The target was a bacterial type II toxin-antitoxin system toxin of the RelE/ParE family: MYQLHIHKDAEKAFKKAPKRIREKAFICLKHFRDNGVKDCPYSIDTLKGKFKKFKYLEAKIGKDYRIVFRINEQDIYIRYAGTHNALGTG

The starting binder was an antibody Fv: VH: QVQLVQSGAEVAKPGTSVKLSCKASGYTFTSYAIQWVKQRPGQGLEWIGTIRPRSGNTGYAQKFQGKATLTADKSSKTVYMHLSSLASEDSAVYYCARMDKYWPGLLKYWGQGTSVTVSS VL: DIVMTQSHLSMSTSLGDPVSITCKASQDVLDDVAWYQQKPGQSPRRLIYSGDTRDIGVPDRFTGSGAGTDFTFTISSVQAEDLAVYYCQQYPDFTLTFGGGTKLEIK

Modelled complex:
Amino acid sequence: MYQLHIHKDAEKAFKKAPKRIREKAFICLKHFRDNGVKDCPYSIDTLKGKFKKFKYLEAKIGKDYRIVFRINEQDIYIRYAGTHNALGTG
Amino acid sequence: QVQLVQSGAEVAKPGTSVKLSCKASGYTFTSYAIQWVKQRPGQGLEWIGTIRPRSGNTGYAQKFQGKATLTADKSSKTVYMHLSSLASEDSAVYYCARMDKYWPGLLKYWGQGTSVTVSS
Amino acid sequence: DIVMTQSHLSMSTSLGDPVSITCKASQDVLDDVAWYQQKPGQSPRRLIYSGDTRDIGVPDRFTGSGAGTDFTFTISSVQAEDLAVYYCQQYPDFTLTFGGGTKLEIK
Repeated sequence: MYQLHIHKDAEKAFKKAPKRIREKAFICLKHFRDNGVKDCPYSIDTLKGKFKKFKYLEAKIGKDYRIVFRINEQDIYIRYAGTHNALGTG
Repeated sequence: QVQLVQSGAEVAKPGTSVKLSCKASGYTFTSYAIQWVKQRPGQGLEWIGTIRPRSGNTGYAQKFQGKATLTADKSSKTVYMHLSSLASEDSAVYYCARMDKYWPGLLKYWGQGTSVTVSS
Repeated sequence: DIVMTQSHLSMSTSLGDPVSITCKASQDVLDDVAWYQQKPGQSPRRLIYSGDTRDIGVPDRFTGSGAGTDFTFTISSVQAEDLAVYYCQQYPDFTLTFGGGTKLEIK
């Protein structure tokens, strides 16, 4: 079992998201808590550029929506959420 | 209520060692990293290192590798810092601080500090 | 390591005047700078994180701004209790680093 830490910026983004996106985010975060990233129903990729040096990952929970996070042991830190344009992740 | 209570002031001779403690209460001890910070008299804050009590895993600033060793005791909910080969530059106040619930590097809860004086 | 530089070691100001303290990072640290206040004889207290977000209970006169490498901490109207040293800190790297501190003195 993993511990999630959700940054206020990510919480604000989830609250603004359409209901359909919030439901997918809940599924993703529940999976992270229970299993980490193993067998996640959403694509997980390493980010490039300035995000890479801080070991950020992204989960693609819709065509345009991303959750940006980092893992350390049994802790998962959710830093950003939003559309890929808004986050600048491409 | 989260509290970090540090051990009392130390006076030590050069070349000896000291072990400082930081007792945590008011939260699940294994859920959050503890950071250690050094402050020499009239000087700024220097990060020493981190310990994750769940695993015992540590990380240190390069300058403190070999100088500081962090350990944790889950049963007493206490983190320890061992400082070896004490010299005058080790005279400082040493703080423990717990991470914010959001991020390891966000230091929200601070102990009161322990003064170490290395006298010749 | 990411070096955080506060160019002024001390600043003098008058009660009621604004003051700004700058901090430069040696590389892009996103928005992830925190600001700490340390009053004489006390442990540090975090005031600002994410560059511009005030902690709960921090007065409105304290603000932060900046992104990337350049960050500013501002007190809009200095009060007597603001006598302290102020530190910036980057936190996207798990190897934490602080600025050297800026001591605020009240004339």

Binder residues are marked HC (heavy chain) or LC (light chain) and numbered sequentially along each chain; unmarked residues belong to the target. Every structure and binding effect described here was computed, and none was measured.

The site spanned strands, helices and loops. The heavy chain covered the stretch from Q3 to K8, the acidic pair E73 and D75, and the strand residues N72 and Y77. The light chain lay against F54, among the basic residues K50, K53, R70 and R79, and also reached H7.

## Mutant 1: LC P92A

Introducing LC P92A gave no real shift in predicted binding. In CDR-L3, alanine rested against F54 as proline had, and its backbone gained a hydrogen bond to R70. Other contacts came and went, and the starting design remained the baseline.

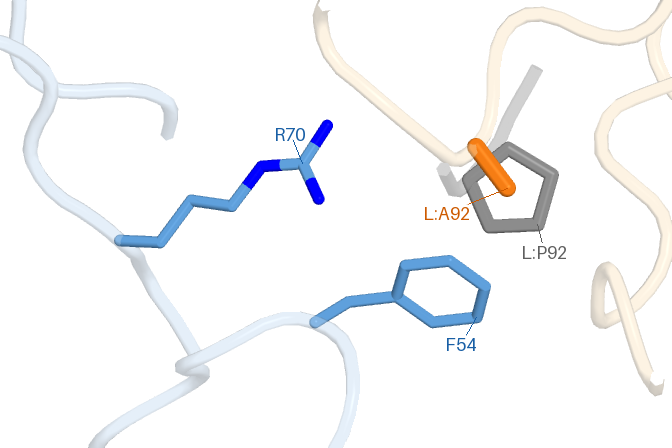
LC P92A beside F54 and R70, with the old side chain gray, the new one orange and target residues blue. Dashes in these pictures mark polar contacts in a single prediction; the text goes by what most predictions agree on, which may be fewer bonds.

## Mutant 2: HC P104E

HC P104E amounted to an upgrade in predicted binding. This CDR-H3 proline had simply leaned on Y77. Glutamate kept that contact and added hydrogen bonds to N72 and Y77, which a proline side chain cannot make. These probably outweighed losses elsewhere, including the bond from HC R52 to Y77. The mutant became the baseline.

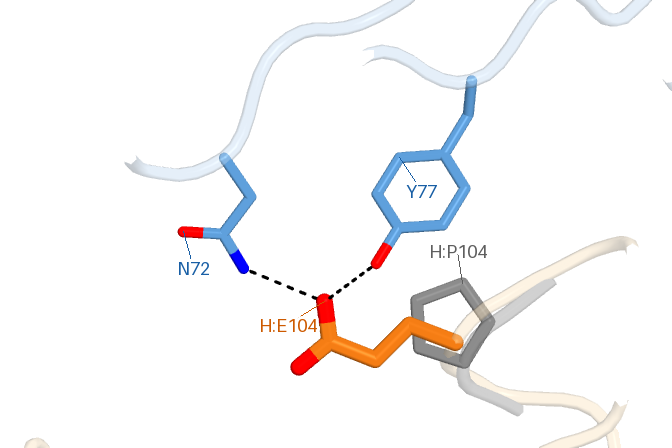
HC P104E with target N72 and Y77.

## Mutant 3: HC E104S

For the HC E104S mutant, predicted affinity declined steeply. Serine still touched Y77, but the hydrogen bonds to N72 and Y77 disappeared. Polarity alone seemed insufficient without glutamate's reach or charge, and the baseline kept HC E104.

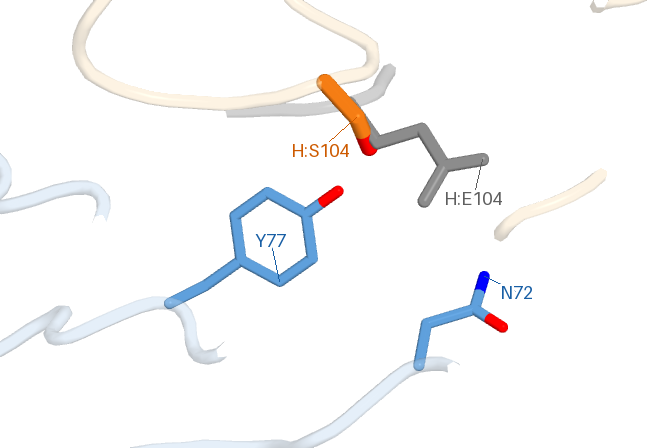
HC E104S with target N72 and Y77.

## Mutant 4: HC R52F

Introducing HC R52F brought a decline in modelled binding. This CDR-H2 arginine had formed salt bridges with E73 and D75 and a hydrogen bond to the N72 backbone. Phenylalanine, with neither charge nor a side-chain donor, only rested on E73. HC R54 also lost its salt bridge to D75, and the edit was dropped.

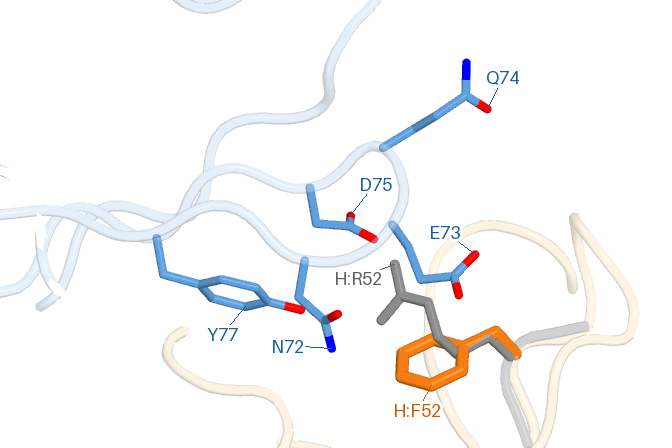
HC R52F near N72, E73, D75 and Y77.

## Mutant 5: HC R54Y/E104T, LC L30M/P92F

HC R54Y/E104T with LC L30M/P92F was a severe downgrade to predicted binding. The binder could not be placed reliably, so its new contacts were unknown. The edits removed side chains that had bonded to D75, N72 and Y77, and altered others lying against F54. No single edit could be blamed, and none was kept.

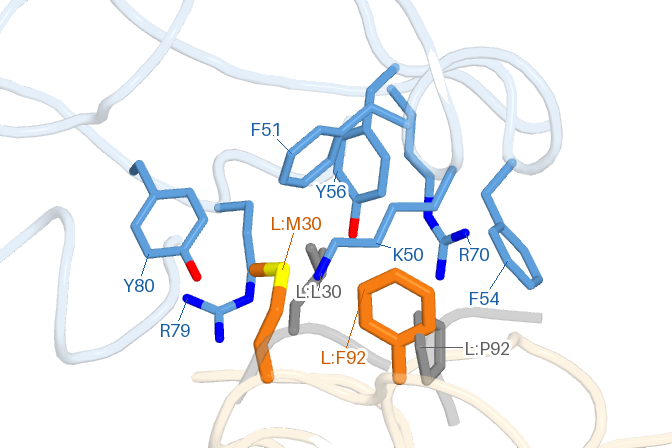
LC L30M/P92F among K50, F51, F54, Y56 and R70.

## Mutant 6: LC P92A

For LC P92A, now alongside HC E104, computed affinity declined. Both proline and alanine touched F54 and bonded to R70 through the backbone, so local contacts did not explain the result. More distant losses may have mattered, including hydrogen bonds from HC S31 to Q3 and from HC R52 to the N72 backbone. Proline stayed.

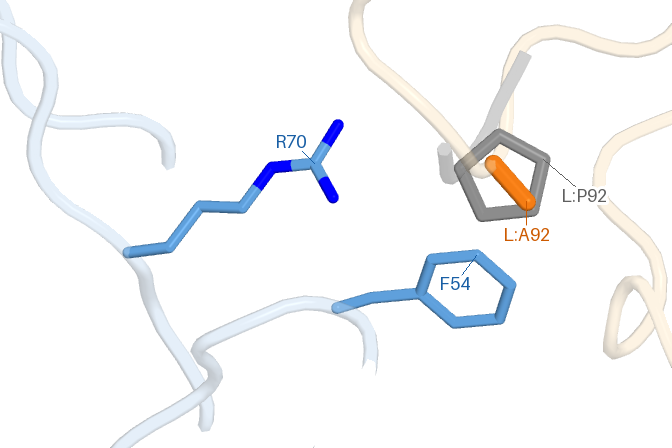
LC P92A with target F54 and R70.

## Mutant 7: HC M99I, LC D32E/P92S/F94D

Introducing HC M99I with LC D32E/P92S/F94D weakened predicted binding. LC E32 exchanged a salt bridge to R79 for one to R70 and bonded to Y56. LC D94 paired with K55, and LC S92 preserved proline's contacts.

Against this, the aromatic packing of LC F94 on K55 and R70 vanished, HC I99 only grazed Y77, and HC E104 sat near the like-charged D75. The backbone bond from HC K101 to H5 also went. These costs may have exceeded the gains, and the set was discarded.

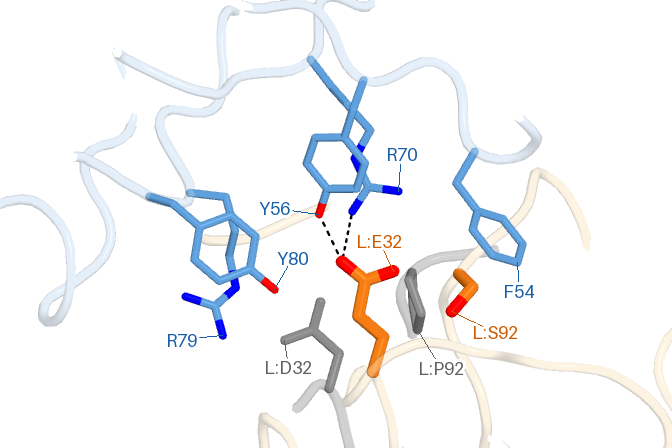
LC D32E/P92S near F54, Y56, R70 and R79.

## Mutant 8: HC R52L

HC R52L counted as a downgrade to modelled binding. Like phenylalanine, leucine touched E73 but gave up the salt bridges and the bond to N72. With both aromatic and aliphatic replacements faring worse, this acidic patch appeared to favor a positive hydrogen-bond donor. Arginine was retained.

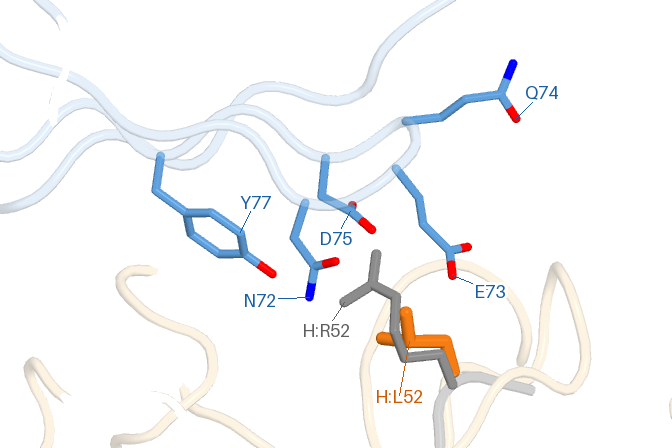
HC R52L near N72, E73, D75 and Y77.

## Mutant 9: LC D32E

For LC D32E alone, predicted affinity improved. In CDR-L1, aspartate had paired only with R79. Glutamate, one methylene longer, bridged both R70 and R79 and hydrogen-bonded to Y56, which apparently compensated for HC W103 losing contact with Y56 and R79. An edit from a losing combination had thus helped by itself, and it joined the baseline.

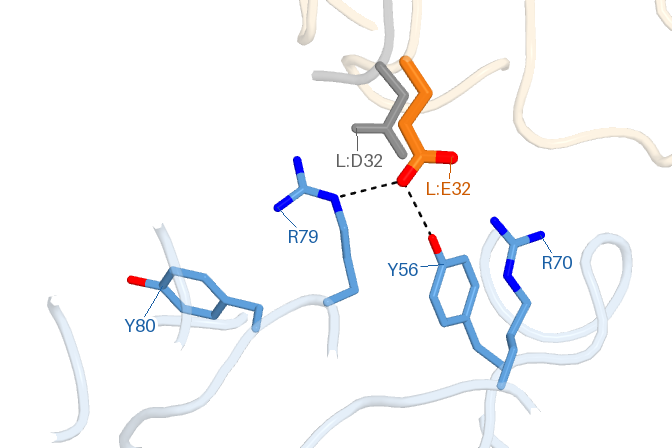
LC D32E among Y56, R70, R79 and Y80.

## Mutant 10: LC P92A

Introducing LC P92A into the baseline carrying LC E32 left computed binding about where it was. The F54 contact and the backbone bond to R70 persisted, suggesting that neither required the proline ring. The edit was not adopted.

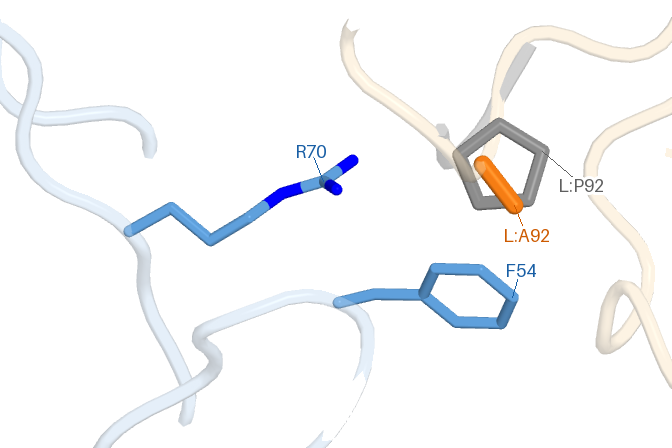
LC P92A next to F54 and R70.

## Mutant 11: HC R54K/K101T/Y102T, LC P92L

HC R54K/K101T/Y102T with LC P92L represented a large downgrade in predicted binding, and no trustworthy arrangement of the complex emerged. Previously, HC R54 had paired with D75, the HC K101 backbone had bonded to H5, HC Y102 had covered I6 and H7, and LC P92 had met F54 and R70. Losing the tyrosine ring was one possible cause among several. The baseline stood.

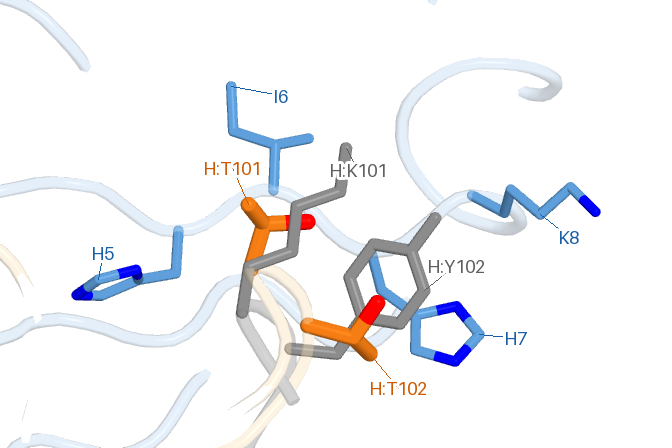
HC K101T/Y102T along H5, I6, H7 and K8.

## Mutant 12: LC E32N

For the LC E32N mutant, modelled affinity fell. The shorter, neutral asparagine hydrogen-bonded to R79 and Y80 but lost the salt bridges to R70 and R79 and the bond to Y56. Nearby, LC L30 slipped off F54 and Y56. Together with the aspartate result, this suggested that both charge and length mattered, and glutamate stayed.

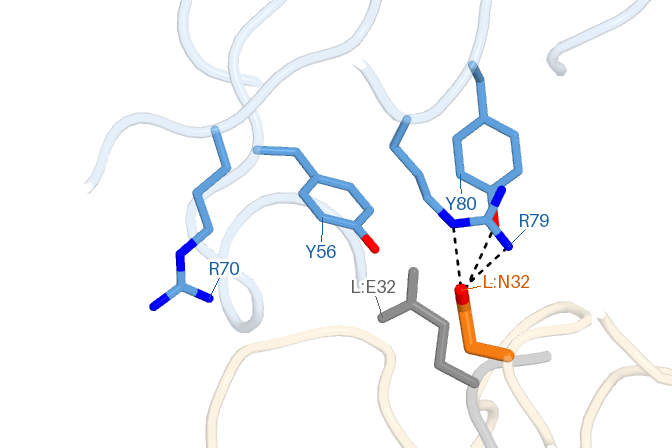
LC E32N among Y56, R70, R79 and Y80.

## Mutant 13: HC K101L, LC L30I/Y49E/P92A

Introducing HC K101L with LC L30I/Y49E/P92A improved predicted binding. The clearest change was in the framework, where LC Y49 had hardly reached H7 and K8, whereas glutamate made a hydrogen bond to H7 and a salt bridge to K8. Elsewhere, HC R52 regained its bond to Y77.

HC L101 kept the backbone bond to H5, LC I30 still nestled among K50, F51, F54 and Y56, and LC A92 matched proline's contacts. The new charge pair was a plausible explanation, but no mutant isolated it. All four edits entered the baseline.

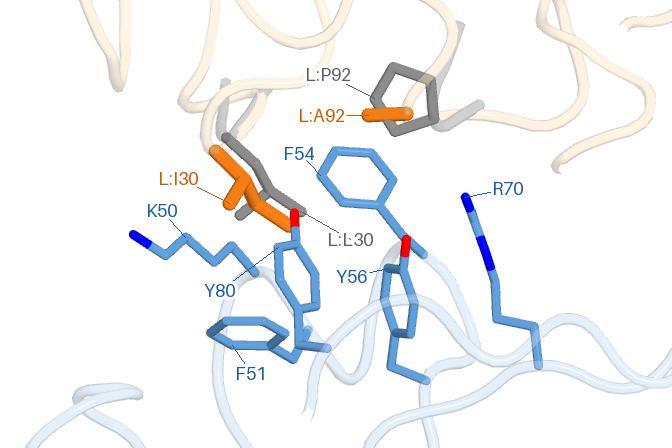
LC L30I/P92A among K50, F51, F54, Y56 and R70.

## Mutant 14: HC S55V/Y102F, LC D28N/E49F

HC S55V/Y102F with LC D28N/E49F came out as a major downgrade to computed binding. The geometry was too uncertain to assign new contacts. The edits removed the hydroxyl that had bonded to E73, the charges that had paired with K50 and K8, and the hydroxyl of the ring lying along I6, H7 and K8. Their combined loss may have been responsible, and the baseline was unchanged.

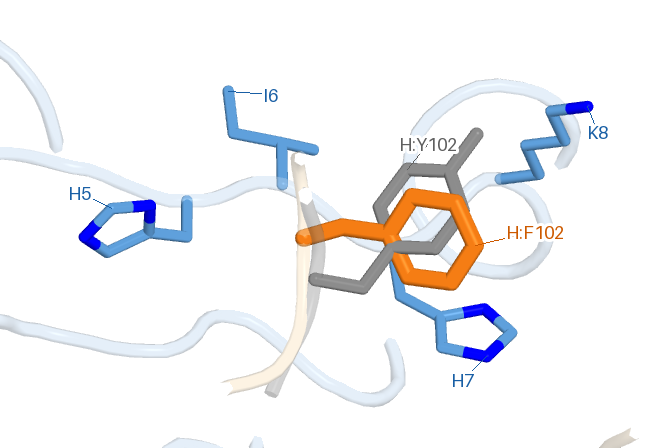
HC Y102F along H5, I6, H7 and K8.

## Mutant 15: HC S31Q

For the HC S31Q mutant, predicted affinity held steady. This CDR-H1 position kept its backbone hydrogen bond to Q3, while its side chain traded a hydrogen bond for packing against that residue. HC R54 picked up a bond to Q3, perhaps evening the balance. Serine was kept.

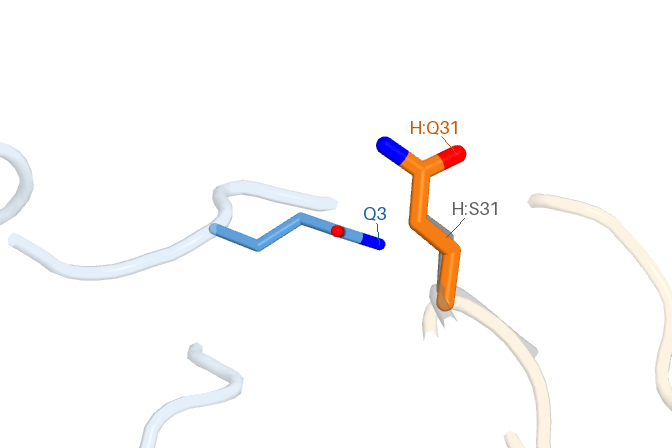
HC S31Q beside target Q3.

## Mutant 16: HC R52Y/R54K, LC D28F/E49W

Introducing HC R52Y/R54K with LC D28F/E49W produced a sharp decline in predicted binding. HC Y52 bonded to N72 and touched E73, and HC K54 merely brushed Q74, so the salt bridges to E73 and D75 were gone. LC F28 lay against K50 and LC W49 against H7 and K8, again without the former charge pairing. Aromatic contact seemed a poor substitute for these salt bridges taken together, and the set was rejected.

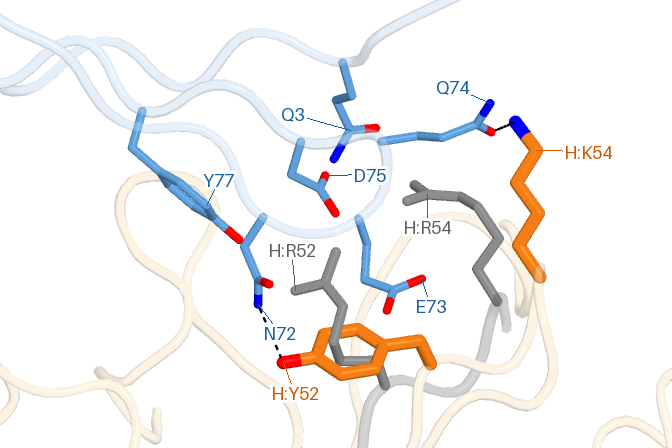
HC R52Y/R54K near N72, E73, Q74 and D75.

## The resulting design

Mutant 13 was the best overall, with predicted binding far better than at the start. It carried HC K101L/P104E and LC L30I/D32E/Y49E/P92A.

Its sequence was: VH: QVQLVQSGAEVAKPGTSVKLSCKASGYTFTSYAIQWVKQRPGQGLEWIGTIRPRSGNTGYAQKFQGKATLTADKSSKTVYMHLSSLASEDSAVYYCARMDLYWEGLLKYWGQGTSVTVSS VL: DIVMTQSHLSMSTSLGDPVSITCKASQDVIDEVAWYQQKPGQSPRRLIESGDTRDIGVPDRFTGSGAGTDFTFTISSVQAEDLAVYYCQQYADFTLTFGGGTKLEIK

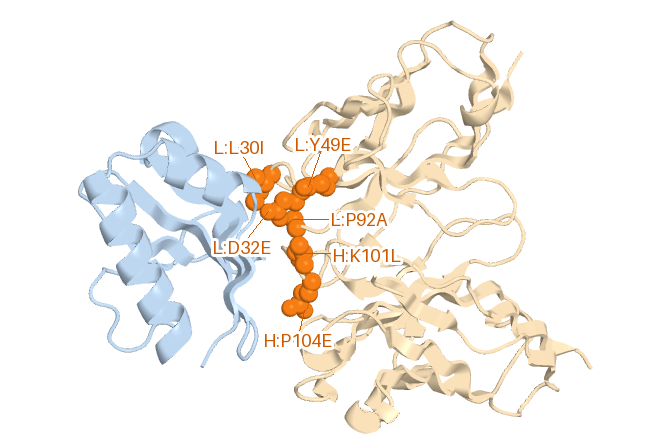
The whole final complex, with the target pale blue, the binder pale orange and side chains that differ from the start as orange spheres.

## What the target wanted

The predictions favored complementary charges and hydrogen bonds on side chains long enough to reach their partners. Single edits gave the firmest evidence: glutamate at HC 104 for N72 and Y77, glutamate at LC 32 for Y56, R70 and R79, and arginine at HC 52 for E73 and D75. Contacts and combined edits gave weaker support to arginine at HC 54 facing D75, and to acids at LC 28 and LC 49 facing K50 and K8.

Around these, the favored design placed HC Y102 along I6, H7 and K8, HC W103 against R70 and Y77, and a branched hydrophobic residue at LC 30 against F51, F54 and Y56. Positions that bonded through the backbone appeared more permissive. HC 31 tolerated glutamine and HC 101 leucine, although alanine at LC 92 was neutral or harmful when tried alone, depending on the baseline.

The predictions argued against shortening or neutralizing the glutamates at HC 104 and LC 32, putting a hydrophobic residue at HC 52, or exchanging several salt bridges for aromatic bulk.